# Reading a minibinder interface on 2-phospho-L-lactate transferase

The starting design is a 65-residue minibinder that lays a helix and the edge of a β-sheet against 2-phospho-L-lactate transferase from a Pseudomonadota bacterium.

Target sequence, possibly a single domain of the protein: MKYPDTKIVALCGGIGGAKLALGLNNILDQKNLSIITNTGDDFLYLGFYICPDIDTVIYTLAGVNNPDTGWGREDETWKTLDVLKELGADTWFQLGDKDLALHLFRSKEKRKGELLTTITRKITNKFGLKTNVLPMSNHAVQTILETENGEISFQDYFVRQKCSQRSQIFFLNPKNQWQQMQLKKRYRIKN

Starting binder: MSRIEELKKKFVEILEDAVEAGKELGLDPEDFVAVLIDDDHRIVIQVRFNEDGNIEFYVVFVRKL

Co-folded model of the target and the binder:
């Protein structure tokens, strides 16, 4: 690795963000890389907690993502989704059989009262990843950016990027106001 | 060159290498924010791709710990 002692926290989401996180993961010591992932698109589907951006980052870093789509697992099967269609369930979400196992695990842990941050760490450990994959928001952890216009959540910052077809710079003013920006929740996550 | 300017240069170089590594893996241009943590400093750089697909770096925060 080219930068064995450098620590980076990257704010990433989606397929492109996951691929950039992989680029960082290839040049850094994995334990020195933290990826704060978008949770603004998380939802419940048939009673399961679906975290599409977290899972895309994990699958991409683990090398098991679908290379054609950039999301979901490679070599996926769809037998559960096929039976759900036969039962008349709403099947708008492409639920792969391997992917379902992850949703079941997450949902079981959430019902036990575990924080999404802890659950995500358990998942990354099972995939052999030393990289810190951190949800940007959960019940006990929220990432806050201080901007020239006051504090905003990382979720608000990230949603604004996704709403822009142009790569609009989310304005982080380089003047004195930007010298006060802090990643308050990242400190607590590391402790 | 000051210590802060050395850190800025190092951080930009690391992000350029990461983007190059990601392009080999099929990365499409997307904006992101990265934070370099050094023992004494935090440097926040917003990475943006312009309309031509070229990378731009905006150093937005430097704080001594």
């Amino acid at each position: 690795m080219k930068y064995p002692d450098t620590k980076i926290v990257a704010l990433c989401g989606g397929i492109g963000g996951a691929k950039l996180a992989l680029g960082l993961n290839n040049i850094l010591d994995q334990k020195n890389l933290s990826i704060i992932t978008n949770t603004g698109d998380d939802f419940l589907y048939l009673g399961f907690y679906i975290c599409p951006d977290i899972d895309t980052v994990i699958y991409t870093l683990a090398g098991v993502n679908n290379p054609d789509t950039g999301w979901g697992r490679e070599d996926e099967t769809w037998k559960t989704l096929d039976v759900l269609k036969e039962l008349g369930a709403d099947t708008w979400f492409q639920l792969g059989d391997k992917d379902l196992a992850l949703h079941l695990f997450r949902s079981k842990e959430k019902r036990k009262g575990e924080l999404l941050t802890t659950i995500t760490r358990k998942i990354t450990n099972k995939f052999g990843l030393k990289t810190n994959v951190l949800p940007m928001s959960n019940h006990a952890v929220q990432t806050i950016l201080e901007t020239e216009n006051g504090e905003i959540s990382f979720q608000d910052y990230f949603v604004r990027q996704k709403c822009s077809q142009r790569s609009q710079i989310f304005f982080l003013n380089p003047k004195n106001q930007w010298q006060q920006m802090q990643l308050k929740k990242r400190y607590r996550i590391k402790n | 060159m000051s210590r802060i300017e050395e850190l800025k240069k190092k951080f930009v170089e690391i992000l350029e290498d990461a983007v190059e590594a990601g392009k080999e893996l099929g990365l499409d241009p997307e904006d992101f924010v990265a934070v370099l943590i050094d023992d004494d400093h935090r440097i926040v750089i917003q990475v943006r791709f312009n309309e031509d697909g070229n990378i731009e770096f905006y150093v937005v925060f430097v704080r001594k710990l």

All structures and binding outcomes here are predictions, with no experimental measurements behind them.

The binder's first strand pairs with a target strand: V33, V35 and I37 form backbone hydrogen bonds to target L11, V9 and K7, respectively. Along the binder's helix, F11 meets target I8, I14 and D17 face the target's N-terminal loop, and A18 and A21 rest against a target helix. The binder loop carrying L25, L27, E30 and F32 follows that same helix, while F61, on the third strand, reaches target Q179, Q180 and M181.

Mutations always refer to the binder. Each candidate is made from, and compared with, the best design so far, called the parent.

## The helix, the loop and the third strand

D17S probably impairs binding, according to the prediction. In the parent, this helix aspartate forms a salt bridge with target K2 and a hydrogen bond to target Y3. Serine is shorter and uncharged, so it cannot keep the salt bridge. That loss is a plausible cause, although the candidate cannot be placed reliably on the target. D17 stays.

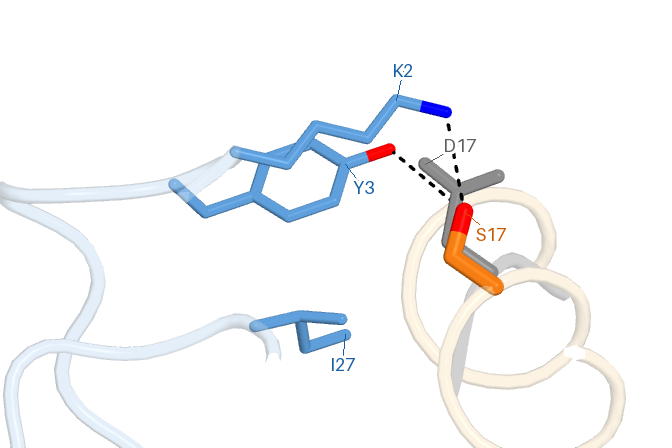
D17S beside target K2, Y3 and I27, with the old side chain gray, the new one orange and target residues blue, as in every close-up. Dashes in these pictures mark polar contacts in a single prediction; a bond that most other predictions lack is treated as absent in the text.

What is modeled next is G22P/L25V/F61P, and it appears to impair binding. In the parent, helix residue G22 grazes target G23, loop residue L25 leans on target L22, and F61 covers target Q179 to M181. No dependable bound arrangement emerges for the candidate. Proline lacks a backbone NH and can disrupt both helices and strands, but the three effects cannot be separated. The parent is kept.

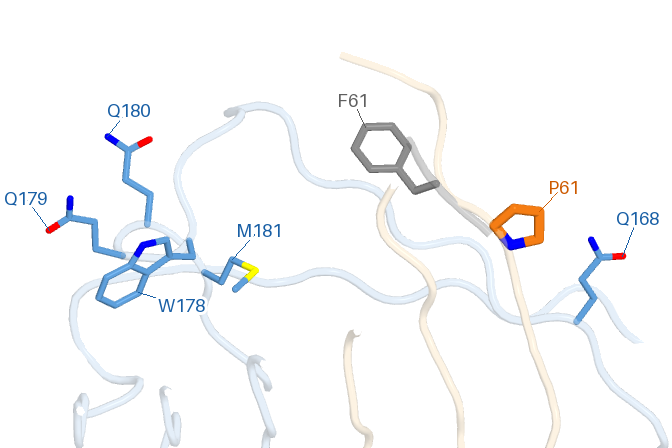
F61P near target Q168, W178, Q179, Q180 and M181.

With F32Y/F61R/V62F applied, binding is expected to be reduced. Loop residue F32, which lies against target L20, gains a hydroxyl. On the third strand, F61 trades its ring for a charged side chain, and V62, which has no stable partner on the target, grows bulkier. The modeled complex is too uncertain to show new contacts, and no single mutation can be blamed. None is carried forward.

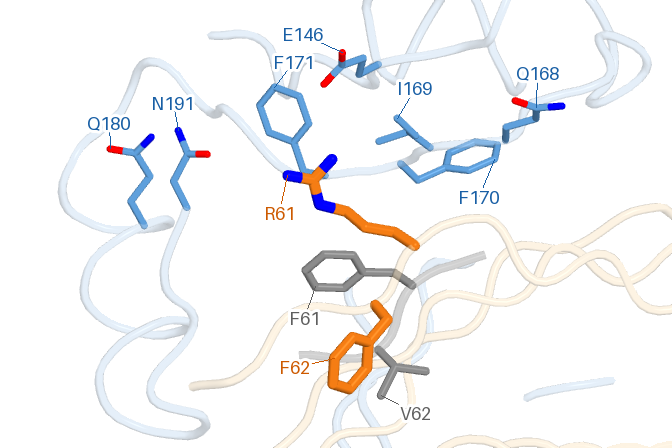
F61R/V62F with target residues including E146, I169, F170, F171 and Q180.

For I14L, predicted affinity shows little departure from the parent. Leucine preserves this helix position's contacts with target Y3 and T6 and also reaches target I8 and I27. Elsewhere, binder L36 picks up target I8, while D17 loses its packing against target K2. The site seems to accept either aliphatic shape, and extra contacts need not mean a better design. I14 stays.

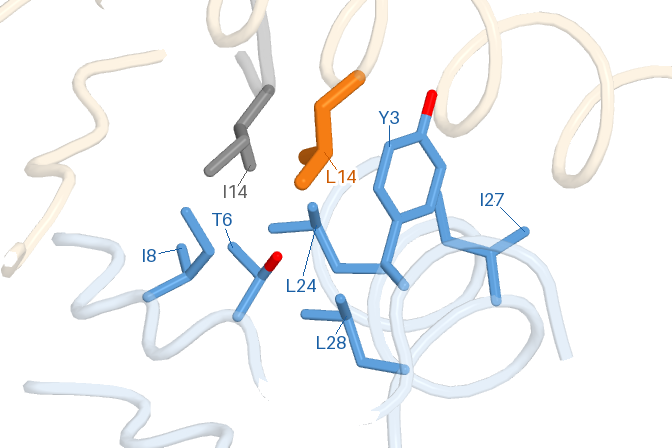
I14L among target Y3, T6, I8, L24, I27 and L28.

## The paired strand and the sheet behind it

V35A probably improves binding, as modeled. The backbone hydrogen bond to target V9 survives, and alanine now contacts target F171. The binder shifts, bringing F32 and A34 against target A10 while giving up contacts from L25, E30 and F61 to target L22, G16 and M181, respectively. A smaller side chain may let the paired strands settle together more comfortably. This candidate becomes the parent.

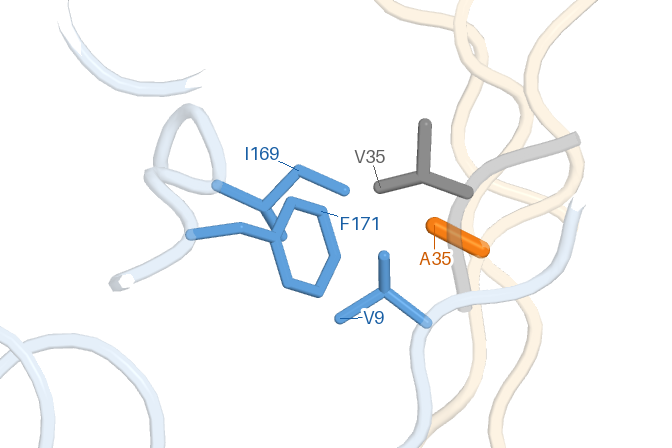
V35A near target V9, I169 and F171, with the old binder laid onto the new pose.

The next model carries V44A, and it appears to enhance binding. Valine, on the second strand, only brushes target F171, and alanine has no lasting target contact. As the binder moves, I37 gains packing against target V9, while K10 loses a hydrogen bond to target T6 and A21 eases off target G23. The benefit may be indirect, with less bulk allowing the sheet to seat better. V44A joins V35A in the parent.

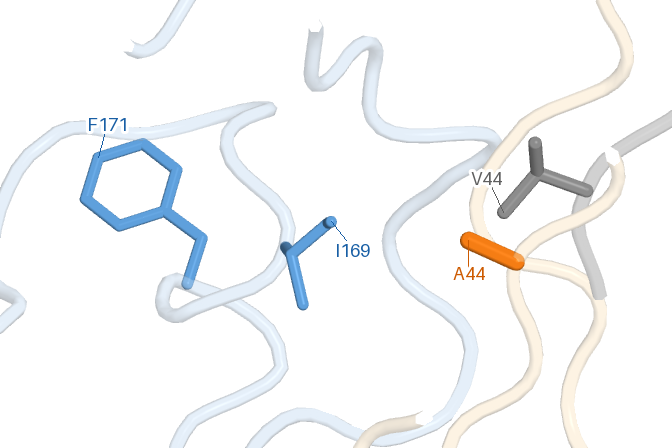
V44A near target I169 and F171.

With Y58E applied, binding is expected to be roughly maintained. Neither tyrosine nor glutamate engages the target consistently from this third-strand position, which may explain why so different a side chain is tolerated. A shift brings binder A21, L27 and A44 against target G23, L20 and F170, respectively, without a clear benefit. The parent keeps Y58.

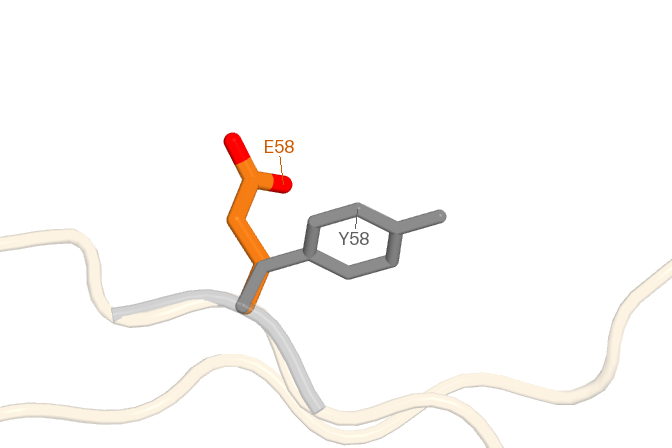
Y58E, with the old binder laid onto the new pose and no target residue near enough to draw.

## Facing the target's helix and N-terminal loop

For F32Y, predicted affinity declines from the parent. The binder shifts, but both rings lie against target L20, so the contacts do not explain the result. One possibility is that the added hydroxyl sits poorly in nonpolar surroundings. F32 stays.

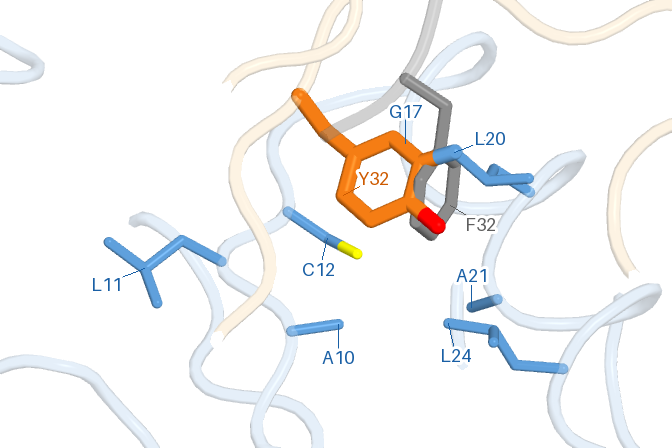
F32Y among target A10, L11, C12, G17, L20, A21 and L24.

I14E is predicted to impair binding severely. The parent's isoleucine nestles against target Y3 and T6, whereas the glutamate candidate finds no convincing position on the target. Since leucine is tolerated here, the likely problem is placing a charge where a hydrophobic side chain fits. The mutation is dropped.

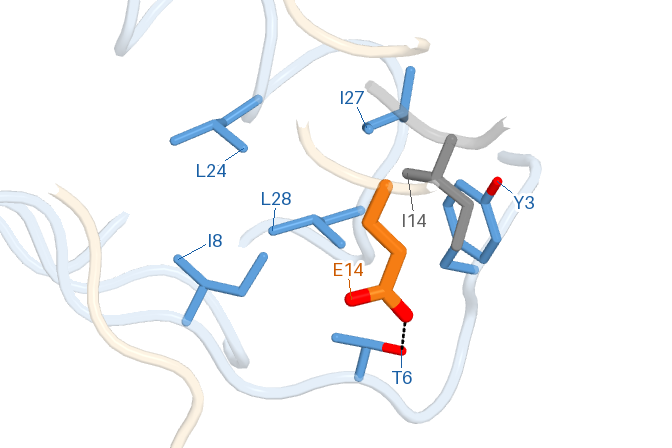
I14E beside target Y3, T6, I8, L24, I27 and L28.

What is modeled in this case is I14R, and it appears to impair binding greatly. Again there is no reliable complex to show what replaces the packing against target Y3 and T6. Both signs of charge fare badly while leucine is neutral in effect, which suggests that the site needs nonpolar character: a charged group pays heavily for shedding its water. The parent retains I14.

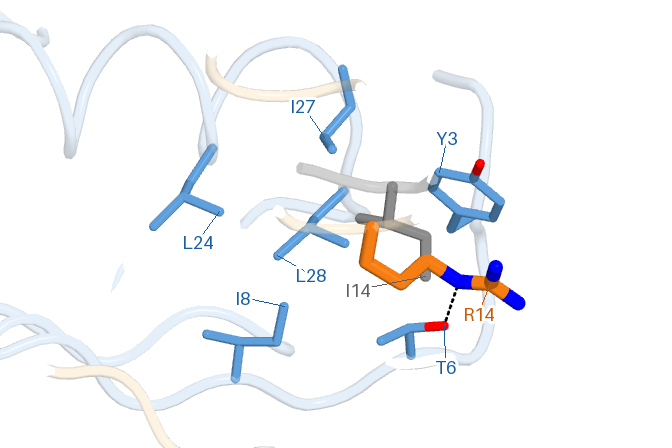
I14R beside target Y3, T6, I8, L24, I27 and L28.

## The end of the helix, the loop and the sheet

With A21V/E24I/V33I applied, binding is expected to be enhanced. Binder A21 only skims target G23 and I27, whereas valine, in a shifted complex, sits against target G23 and N26. On the first strand, I33 keeps the backbone hydrogen bond to target L11 and adds packing with target L11 and M181. Loop position 24 has no persistent contact before or after. Fuller nonpolar packing at 21 and 33 is a reasonable explanation, though no mutation is tested alone. All three enter the parent.

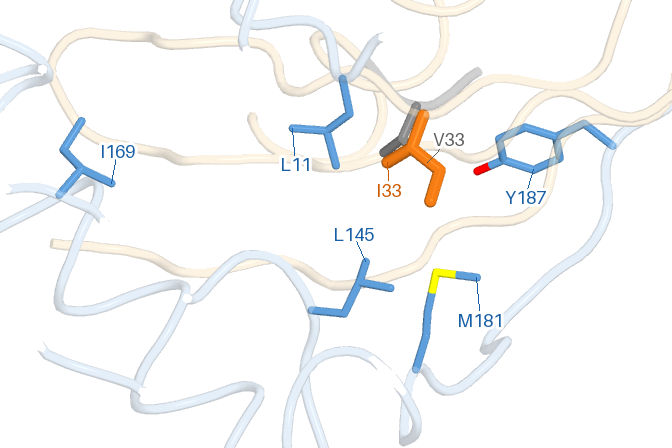
V33I among target L11, L145, I169, M181 and Y187.

For G22T/F57I/V60Y, predicted affinity falls far below the parent's. Where glycine only grazes target G23, threonine hydrogen-bonds to the backbone of target K19 and G23 and rests against K19. On the third strand, position 57 gains target Y187, and position 60 exchanges a glancing contact with target E146 for packing against F154. The shifted binder loop gains contacts to target K19, L20 and A10 and loses one to L22. These mostly added contacts do not explain the decline; strain within the binder is one possibility. The parent stands.

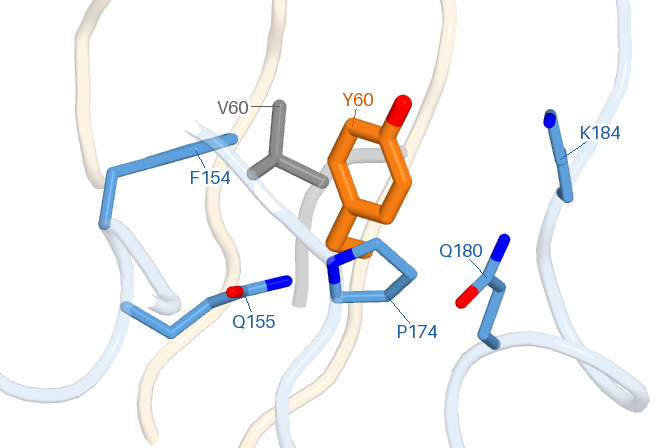
V60Y near target F154, Q155, P174, Q180 and K184, with the old binder laid onto the new pose.

K23G/D31N/F61G probably improves binding, by prediction. In the parent, loop residues K23 and D31 make no sustained contact. Now the glycine at 23 lightly meets target K19, and N31 lies against target F158 and C163. Binder F61, which by this stage rests on target F154, Q155 and F158, becomes a glycine that just reaches target I169.

The binder moves, so that I24 gains target K19 and F32 gains target A10 and G17, while L25 and L27 leave target L22 and E30 leaves target G16. A more flexible loop, a neutral residue at 31 and the removal of a bulky ring could each help it settle, but their shares are unknown. This candidate becomes the parent.

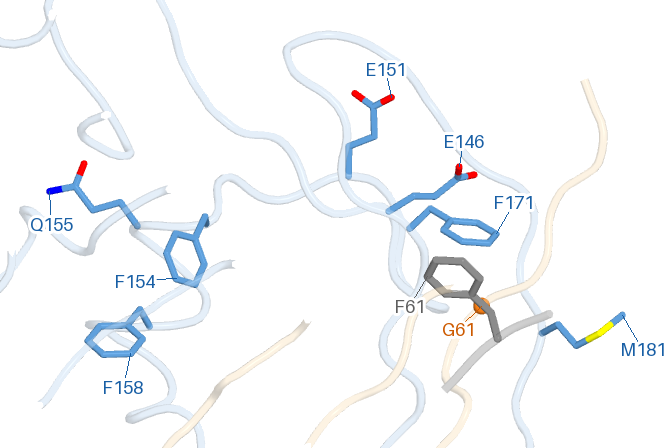
F61G with target residues including F154, Q155, F158, F171 and M181.

## The second strand and the loop's aromatic site

When R42D is modeled, it appears to impair binding. Neither side chain holds a target contact from this second-strand position, yet the binder shifts and V19 loses touch with target L20. The local contacts offer no explanation, although a charge reversal could act through the binder's fold or longer-range electrostatics. R42 stays.

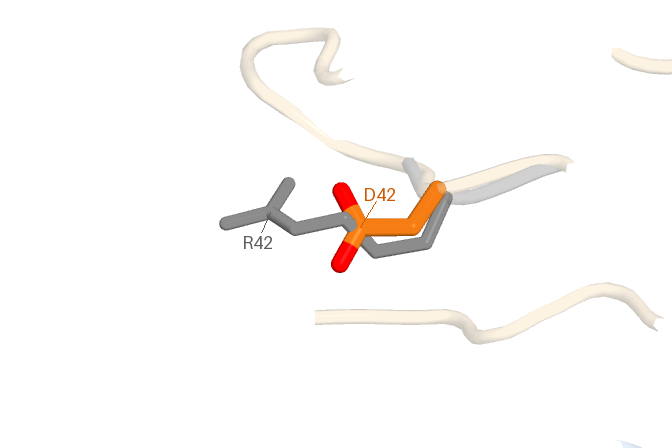
R42D, with the old binder laid onto the new pose and no target residue close enough to show.

With F32Y applied to this parent, binding is expected to be sharply reduced. Phenylalanine now occupies a pocket formed by target A10, C12, G17, L20, A21 and L24. Tyrosine instead lies against target G16, G17 and L20. In the shifted complex, binder V19 and V47 both lose target L20, and new contacts from K10 and L36 to target T6 do not compensate. The pocket seems unable to accommodate the hydroxyl, and the closer enclosure may be why this mutation costs more than it does in the earlier parent. F32 is retained.

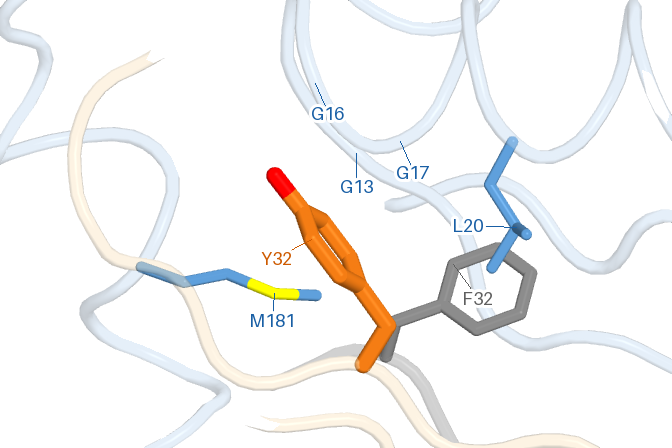
F32Y near target G13, G16, G17, L20 and M181, with the old binder laid onto the new pose.

For F32Y/D52N/V60I, predicted affinity shows a steep decline from the parent. Tyrosine again trades the pocket for target G16, G17 and L20, with the same losses at target L20 and gains at T6. Loop position 52 remains without a stable contact. Position 60 gives up target I169 for faint contacts with target T147 and L183, and binder R63 gains a salt bridge to target E151. F32Y alone gives a large decline, so it is probably sufficient here, and its companions do not rescue it. The parent is unchanged.

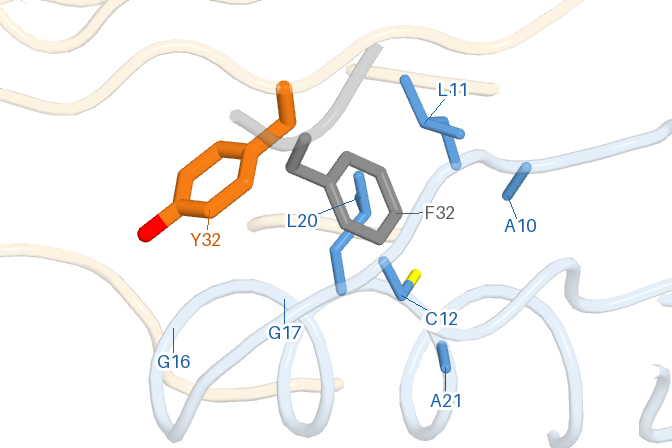
F32Y in the triple mutant, with target A10, L11, C12, G16, G17, L20 and A21.

## The whole interface

The best design carries A21V/K23G/E24I/D31N/V33I/V35A/V44A/F61G. It is predicted to bind far better than the starting design, and its interface is modeled with confidence.

Final binder: MSRIEELKKKFVEILEDAVEVGGILGLDPENFIAALIDDDHRIAIQVRFNEDGNIEFYVVGVRKL

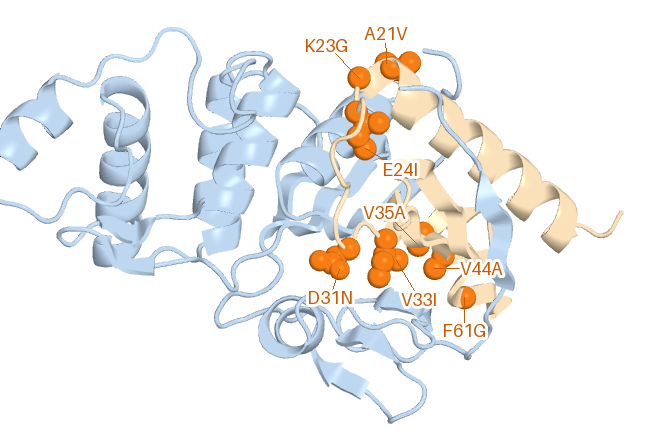
The final complex, with the target pale blue, the binder pale orange and side chains that differ from the start as orange spheres.

The predictions favor a binder that pairs its backbone at positions 33, 35 and 37 with target L11, V9 and K7. Alanine is preferred to valine at both 35 and 44, each shown by a single mutation. In the final model, binder I33 contacts target Y157 and I169, and the rest of the sheet adds packing from V47 and V60, a hydrogen bond from Q46 to target Y157, and a salt bridge from E56 to target R186.

Beside that pairing, they favor phenylalanine at 32, between the target's strand and helix; isoleucine or leucine at 14, against target Y3 and T6; and aspartate at 17, facing target K2 and Y3. Binder V21, I24 and I33 are supported only as a group, as are G23, N31 and G61.

The predictions argue against a charge at 14, tyrosine at 32, serine at 17 and aspartate at 42. They also disfavor both combinations that replace binder G22, though neither isolates that position. Overall, they favor paired strands with small side chains at 35 and 44, flanked by well-fitted nonpolar side chains at 14 and 32.